The target was a C4-type zinc ribbon domain-containing protein from Opitutus sp. ER46. Its binding site combined a helical stretch with neighbouring loops and a strand.

Target sequence: MNQMMLTLLEAQKVLLTNSDPKANTPVIEALRAKVPAPVLAHFLRLVAQHRKGVAEVRNGVCSQCHIRLPASMAAVMVKSDDIHVCEQCGSFLVLADLPSAQPTPAPTAPKTPRARKYSRQLAA

Starting minibinder, 66 residues: QNYREPRRIVEKLAKEDPELYKKARILFKIMRAEGGGSLEELKKKFRDFNEEYYRRFLRFVERELQ

The predicted pose of the binder on its target:
């Protein structure tokens, strides 16, 4: 499970239910510290169109466009913390809560030297 | 080969710069989702992401196009 996608999923619950720019500004600013700019820009573009920037996948089906993913992509999503994008609607994808004990990496490493390296800014 | 296609450039990174490859894969997927397909659009994504990765990507592209 990709932590960046979980962060975006939580934020979009607020952003899609509240169209007040002033109420949304702190949410967006918090995301800038956690999400690389090109990822955030794509997410916000979708949300501005009243679409899910991150869509849950349930039974191999994208919750934004309701089209079934290829079986190979669904299998890769179970095993990988890579970023996945729906080819039909462009939403980022996250699996619905998995009942199995799938490893969910904690990709935000302890920071040195974040001291540090920028652990989730795709660290340079 | 035609290195104007960003997919082929990204595929070559897998052996030569695996760290940059991980970033390039993500940025390429985003670009494709937005309807883009040009190397220039991928370069812009890198610039927005990180200046140092941007310079590394440009240097790699220049080497491959020689």
């Amino acid at each position: 499970m990709n932590q960046m996608m979980l962060t975006l999923l939580e934020a979009q619950k607020v952003l899609l239910t509240n169209s007040d720019p002033k109420a949304n500004t702190p949410v967006i600013e918090a995301l800038r510290a956690k999400v690389p700019a090109p990822v955030l820009a794509h997410f916000l573009r979708l949300v501005a169109q009243h679409r899910k920037g991150v869509a849950e996948v349930r039974n191999g089906v994208c919750s934004q466009c309701h089209i079934r993913l290829p079986a190979s992509m669904a299998a890769v999503m179970v095993k990988s913390d890579d970023i996945h994008v729906c080819e039909q609607c462009g939403s980022f994808l996250v699996l619905a809560d998995l009942p199995s004990a799938q490893p969910t990496p904690a990709p935000t490493a302890p920071k040195t030297p974040r001291a540090r390296k920028y652990s989730r800014q795709l660290a340079a | 080969q035609n290195y104007r296609e960003p997919r082929r450039i990204v595929e070559k990174l897998a052996k030569e710069d695996p760290e940059l490859y991980k970033k390039a894969r993500i940025l390429f997927k985003i670009m494709r989702a937005e309807g883009g397909g040009s190397l220039e659009e991928l370069k812009k994504k890198f610039r927005d992401f990180n200046e140092e990765y941007y310079r590394r990507f440009l240097r790699f592209v220049e080497r491959e196009l020689q």

The target's Pro36, Pro38, Val39, Ile83, Val85 and Phe92 offered nonpolar surface, while His42, Arg45, Asp82 and Glu87 supplied polar and charged groups. The binder met this site mainly through its second helix, with help from Phe49 in its third. All structures and binding outcomes described here were computed, not measured. Each variant was built on and compared with the best design so far, called the working design.

## Variant 1: I30L

Binder Ile30, in helix 2, rested against the target's Val39, His42 and Phe92. Upon I30L, the complex was predicted to form about as readily. Leucine kept those partners and reached target Pro38, although binder Glu34 stopped packing against His42. The site apparently tolerated a different shape of the same hydrophobic bulk. The working design kept isoleucine.

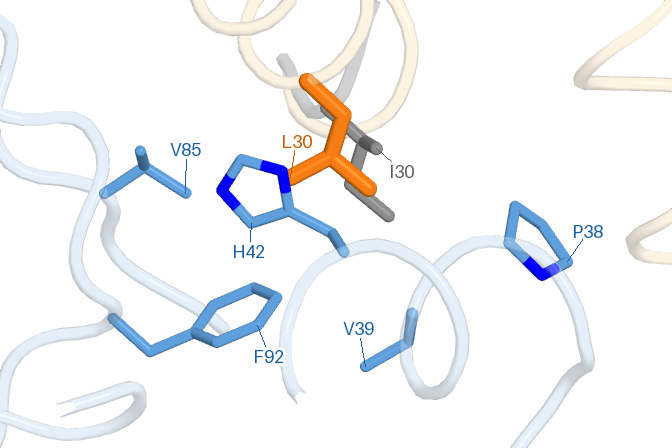
I30L is shown with the old side chain gray, the new one orange, and target Pro38, Val39, His42, Val85 and Phe92 blue. The close-ups each come from a single predicted structure, whose polar contacts are dashed; the description keeps to bonds found in a majority of the models.

## Variant 2: K29E/E34F/F49I/Y53L

Binder Lys29 formed a salt bridge with target Asp82 and a hydrogen bond to the Ile83 backbone. Binder Glu34 engaged target His42 and Arg45, Phe49 covered target Pro36 and Pro38, and Tyr53 had no steady partner. When all four were changed, what followed for predicted binding was severe impairment. No reliable complex emerged. Glutamate near Asp82 may have been repulsive, but the substitutions' effects could not be separated.

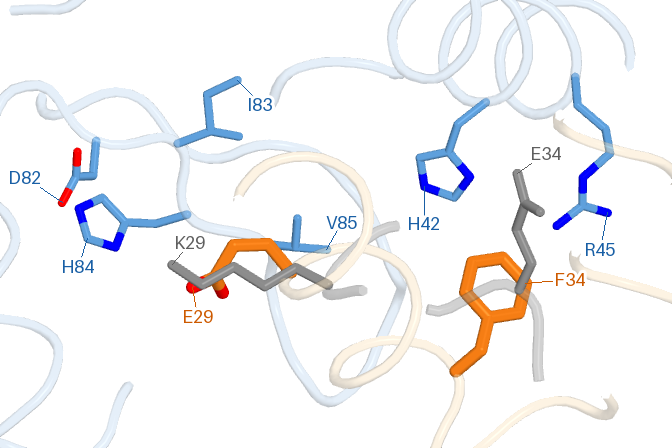
K29E and E34F are shown with target His42, Arg45 and Asp82 through Val85.

## Variant 3: I30H

Histidine replaced the binder's Ile30, the neighbour of target Val39, His42 and Phe92. The predicted affinity trailed that of the working design by a wide margin. The binder could not be placed with confidence, perhaps because burying a polar ring costs hydrogen bonds to water that a largely nonpolar patch cannot repay.

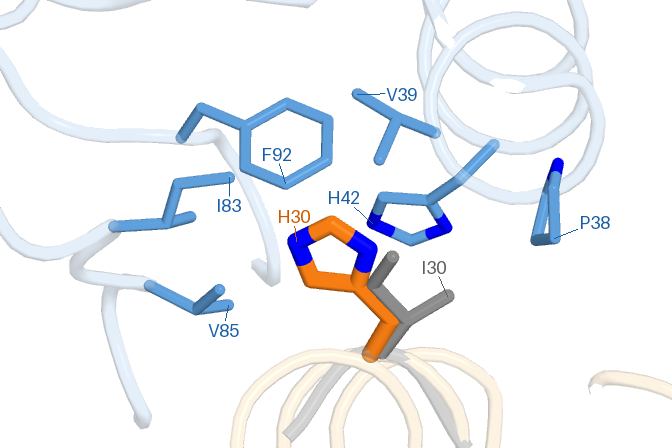
I30H is laid onto the earlier pose, near target Val39, His42 and Phe92.

## Variant 4: K29M/I30N/F49I/Y53L

These substitutions replaced binder Lys29 beside target Asp82 and Ile83, Ile30 on the hydrophobic patch, Phe49 on the prolines, and the uninvolved Tyr53. Introduced together, they gave a severely compromised predicted affinity. The binding geometry was uncertain. Polar asparagine at position 30 was a plausible culprit, though the other changes could have contributed.

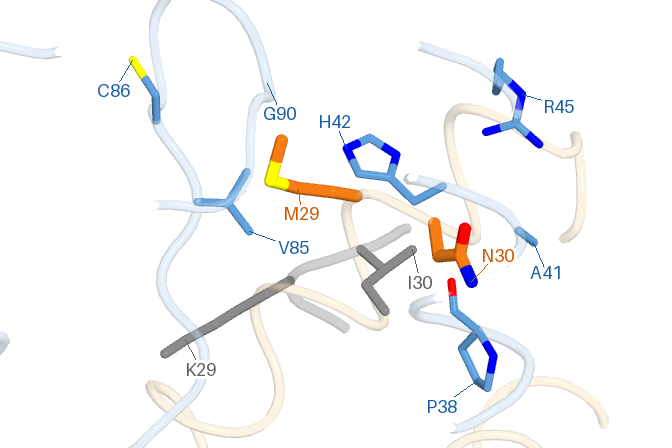
I30N and K29M appear with target residues including Pro38, His42 and Val85.

## Variant 5: F49S

The binder's Phe49, in helix 3, lay against target Pro36 and Pro38. F49S was expected to weaken binding, and it yielded no dependable structure. Aromatic rings stack well against proline rings, and a small, polar serine probably left that surface uncovered.

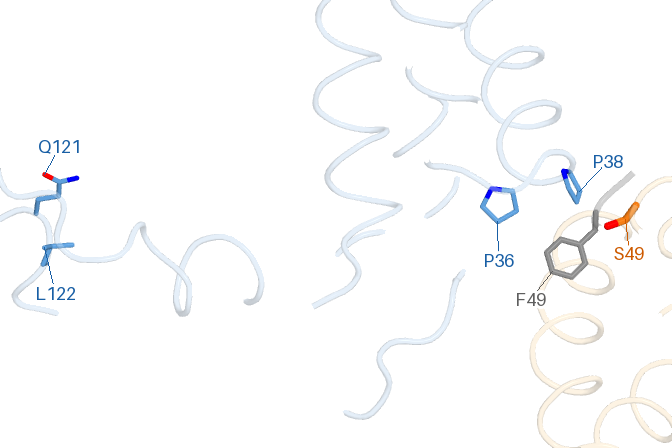
F49S is shown with target Pro36, Pro38, Gln121 and Leu122.

## Variant 6: K45E

Binder Lys45, also in helix 3, only grazed target Pro38. The K45E variant was predicted to bind more weakly than the working design. Its placement was unresolved, and so marginal a contact did not explain the loss. The added negative charge may have been unfavourable.

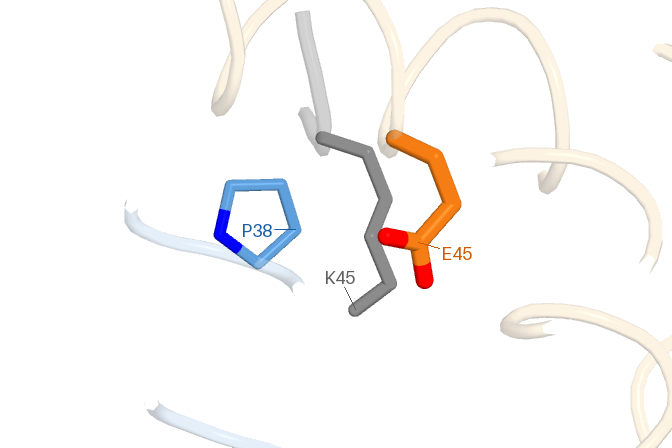
K45E is shown beside target Pro38.

## Variant 7: I30A

Alanine reduced binder Ile30, which touched target Val39, His42 and Phe92, to a methyl side chain. Upon I30A, the modelled complex formed far less readily and had no trustworthy arrangement. Since alanine suits helices and is nonpolar, the likely problem was too little bulk to fill the patch.

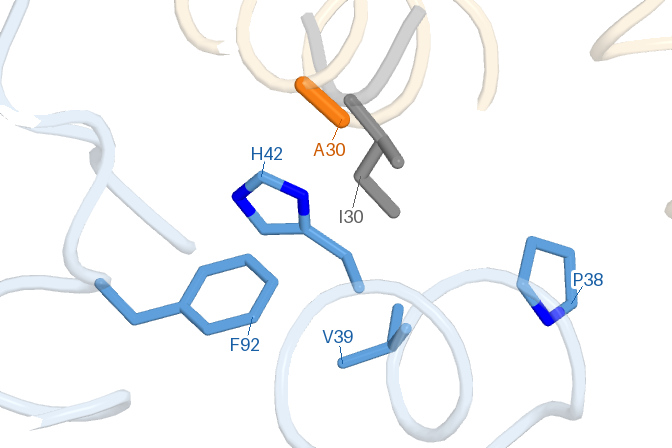
I30A is shown with target Pro38, Val39, His42 and Phe92.

## Variant 8: L27P/E34K/F49A/N50D

On the binder, Leu27 touched target Pro38, Glu34 met His42 and Arg45, Phe49 covered both prolines, and the loop residue Asn50 had no lasting contact. The predicted consequence of changing all four was impaired binding. No clear binding mode remained. Proline could have distorted helix 2, lysine could have repelled target Arg45, and alanine removed an aromatic surface, but none was tested alone.

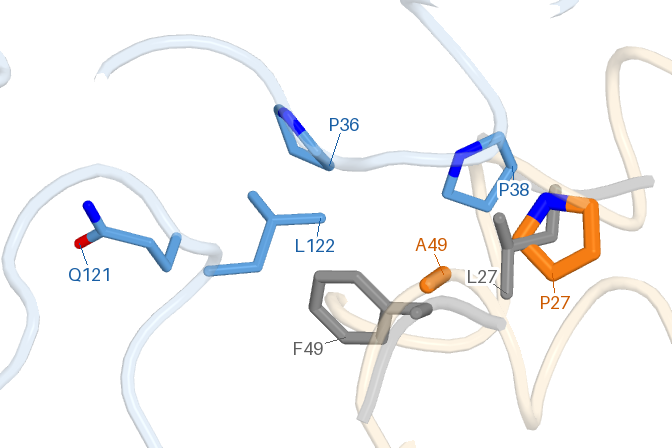
F49A and L27P are laid onto the earlier pose, near target Pro36 and Pro38.

## Variant 9: K23Y/I30L/E34D/K45Y

Binder Lys23 had no regular partner, Ile30 filled the hydrophobic patch, Glu34 reached target His42 and Arg45, and Lys45 brushed target Pro38. The computed affinity conferred by these substitutions trailed that of the working design. The new contacts could not be established. Because I30L alone had been neutral, the loss probably involved the other changes, such as aspartate's shorter reach.

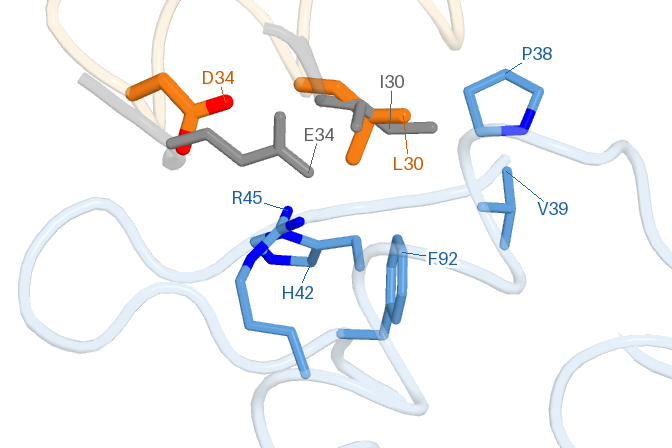
I30L and E34D are shown with target Pro38, Val39, His42, Arg45 and Phe92.

## Variant 10: E19P

Binder Glu19, near the start of helix 2, made no consistent contact with the target. Introduced there, E19P left the predicted affinity about the same. Proline made no steady contact either, although binder Glu34 lost its packing against target His42. A helix's first turn often tolerates proline, which may explain the result. The substitution was not kept.

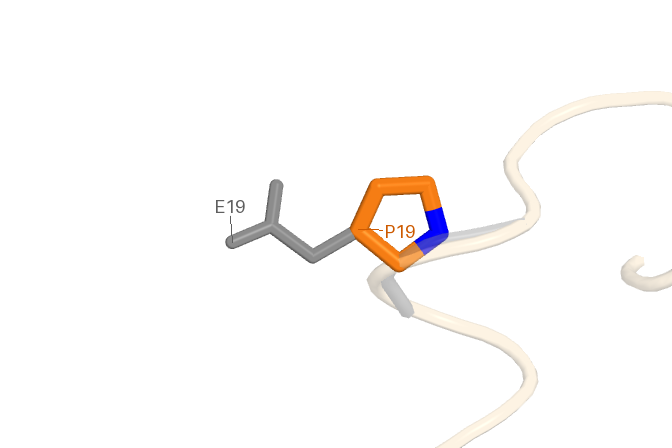
E19P is shown with the old binder laid onto the new pose and no target residue close enough to draw.

## Variant 11: K23R/I30E/K45N/D48A

Of these binder positions, only Ile30 was firmly engaged, against target Val39, His42 and Phe92. Lys45 and Asp48 skimmed the target around Pro38, and Lys23 had no steady partner. The combination was expected to weaken binding greatly, and it produced no credible pose. Burying a charge at position 30 was the likeliest cost, although that change was not isolated.

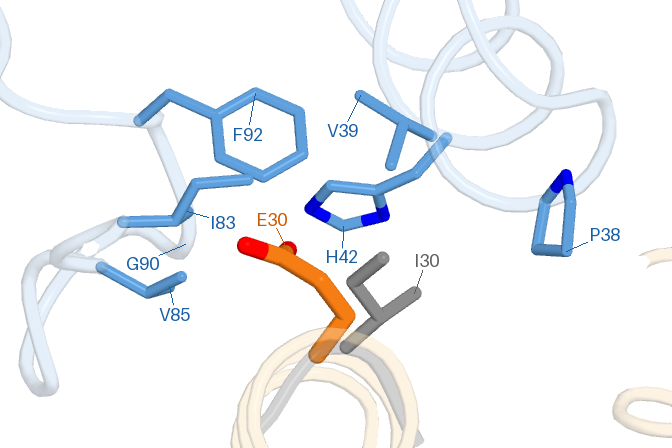
I30E is laid onto the earlier pose, near target Val39, His42 and Phe92.

## Variant 12: E52R

Binder Glu52, in helix 4, had no persistent target contact. The E52R variant was predicted to bind more strongly than the working design, and took its place. Arginine had no persistent contact either. Elsewhere, binder Ile26 gained packing against target Phe92 and binder Asp48 against Pro38, while binder Glu34 lost its hold on His42. These contacts did not clearly explain the gain, which may have reflected longer-range electrostatics.

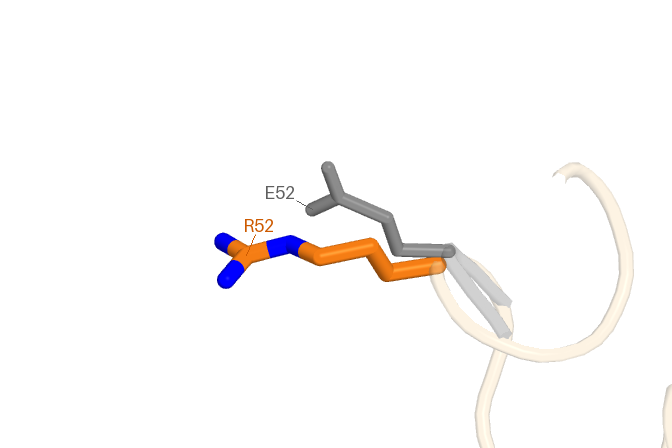
E52R is shown with the old binder laid onto the new pose and no target residue within drawing range.

## Variant 13: I30V

With Arg52 now in place, valine removed one carbon from binder Ile30, which faced target Val39, His42 and Phe92. Upon I30V, the complex was predicted to form less readily. Valine kept the same partners while nearby contacts rearranged, with binder Ile26 reaching target Val39 and binder Ala33 reaching Val85. The smaller side chain probably filled the space less snugly.

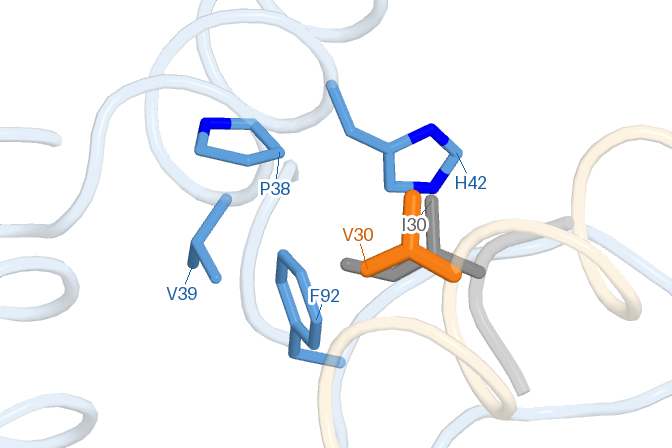
I30V is shown with target Pro38, Val39, His42 and Phe92.

## Variant 14: I30A

The binder was again changed by I30A at the same hydrophobic patch, this time alongside Arg52. What followed for predicted binding was a large impairment, with no well-defined complex. Whatever Arg52 contributed apparently could not compensate for the missing bulk.

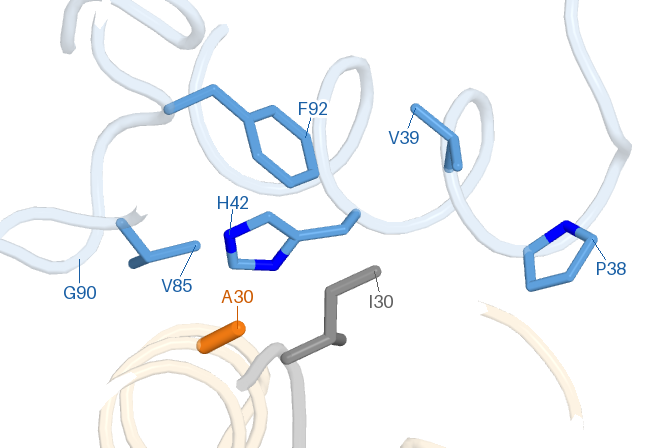
I30A appears with target residues including Val39, His42, Val85 and Phe92.

## Variant 15: E34Y

In the working design, binder Glu34 lay against target Arg45 and formed a salt bridge with it. The predicted affinity conferred by E34Y fell below that design's. Tyrosine touched Arg45 and His42 and hydrogen-bonded to the latter, but could not supply the salt bridge. Binder Phe49 gained contacts, while binder Ile26, Ile30 and Asp48 each lost some packing. The charge pair and original fit were probably worth more than the additions.

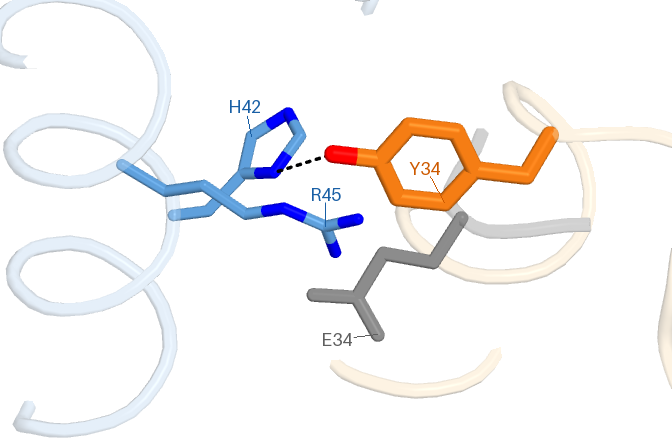
E34Y is shown with target His42 and Arg45.

## Variant 16: L27G

Binder Leu27, in helix 2, leaned on target Pro38. Introduced into the binder, L27G gave a badly compromised computed affinity. No convincing placement was found. Glycine removes the side chain and makes a helix more flexible, so both the proline contact and the helix's stability may have suffered.

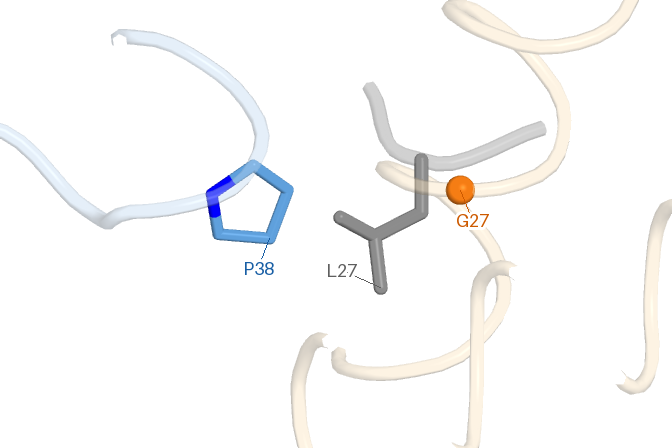
L27G is shown beside target Pro38.

## Variant 17: E11R/K29L/R32M/K45L

Binder Lys29 now hydrogen-bonded to target His84 and the Ile83 backbone, and touched Val85. Binder Lys45 grazed target Pro38, while Glu11 in helix 1 and Arg32 in helix 2 had no steady partners. Together, the substitutions were expected to improve binding, and all four were carried forward.

The pose shifted. Leu29 kept the Val85 contact, Leu45 remained marginal, and Arg11 and Met32 stayed unengaged. Binder Arg25 traded its salt bridge with target Asp82 for a hydrogen bond to the Ile83 backbone. Binder Glu34 regained His42, and binder Ile26 left Phe92. Leucine plausibly suited the nonpolar Val85, but no single substitution could be credited.

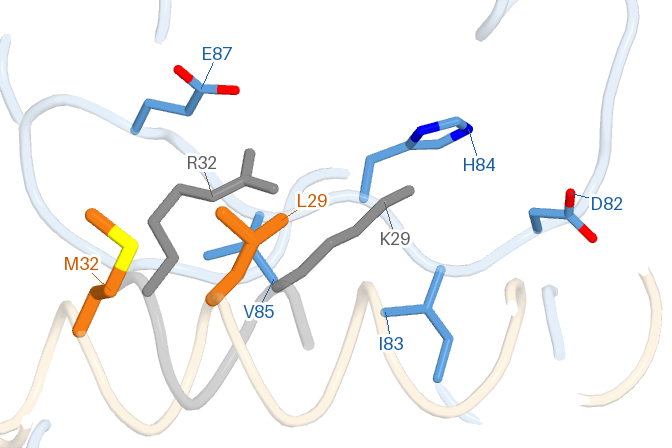
K29L and R32M are shown with target Asp82, Ile83, His84, Val85 and Glu87.

## Variant 18: R25E

Binder Arg25, in helix 2, hydrogen-bonded to the backbone of target Ile83. The R25E variant was predicted to show weaker binding than the working design. Glutamate made no stable target contact. Its charged side chain cannot donate a hydrogen bond, and it may also have been repelled by target Asp82.

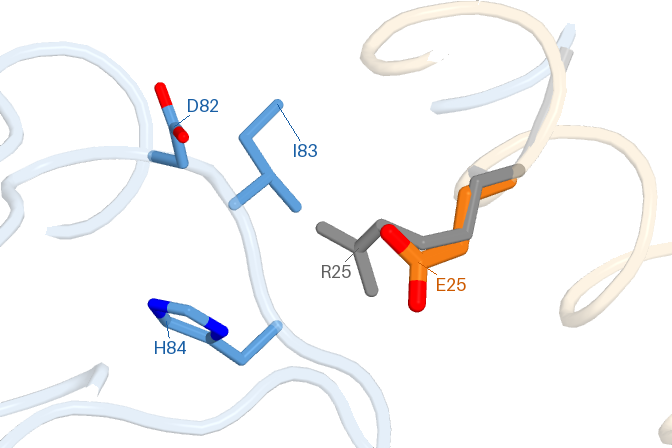
R25E is shown with target Asp82, Ile83 and His84.

## Variant 19: I26T

Binder Ile26, in helix 2, sat against target Ile83. Upon I26T, the complex was predicted to form far more readily, and the substitution was kept. Threonine preserved the packing and added a hydrogen bond to the Ile83 backbone. Binder Arg25 gave up its own bond to that backbone, and binder Lys22 gained a salt bridge with target Asp82. With both a methyl and a hydroxyl group, threonine probably matched a loop that presented a nonpolar side chain beside an accessible polar backbone.

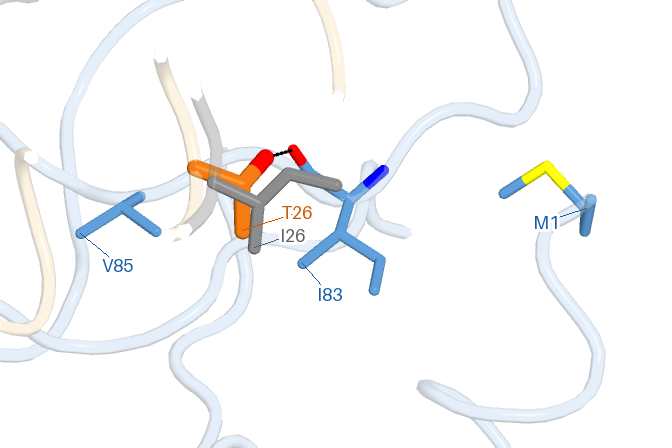
I26T is shown with target Met1, Ile83 and Val85.

The best design overall carried E11R/I26T/K29L/R32M/K45L/E52R. It was predicted to bind far better than the starting design, with a confidently modelled interface.

Final sequence: QNYREPRRIVRKLAKEDPELYKKARTLFLIMMAEGGGSLEELKKLFRDFNERYYRRFLRFVERELQ

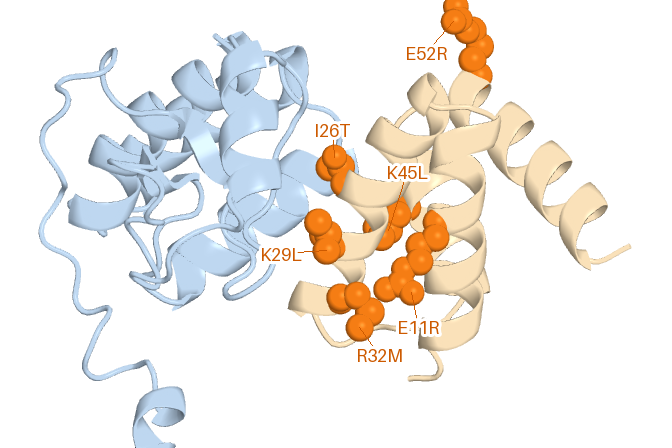
The final complex is shown with the target pale blue, the binder pale orange and the changed side chains as orange spheres.

The predictions favoured a hydrophobic centre with polar contacts around it. Binder position 30 needed a full-sized aliphatic side chain, isoleucine or leucine, against target Val39, His42 and Phe92. The target's prolines were best served by the binder's Leu27 and aromatic Phe49. At one edge, binder Glu34 paired with target His42 and Arg45. At the other, threonine at binder position 26 both touched and hydrogen-bonded to target Ile83, flanked by binder Lys22 on Asp82 and binder Leu29 on Val85 and Glu87. Arginine was preferred to glutamate at binder position 52, despite lacking a steady contact.

On the binder, the predictions argued against small or polar residues at position 30, stripping the bulk from position 27 or 49, exchanging Glu34 for tyrosine, and placing glutamate at position 25 or 45.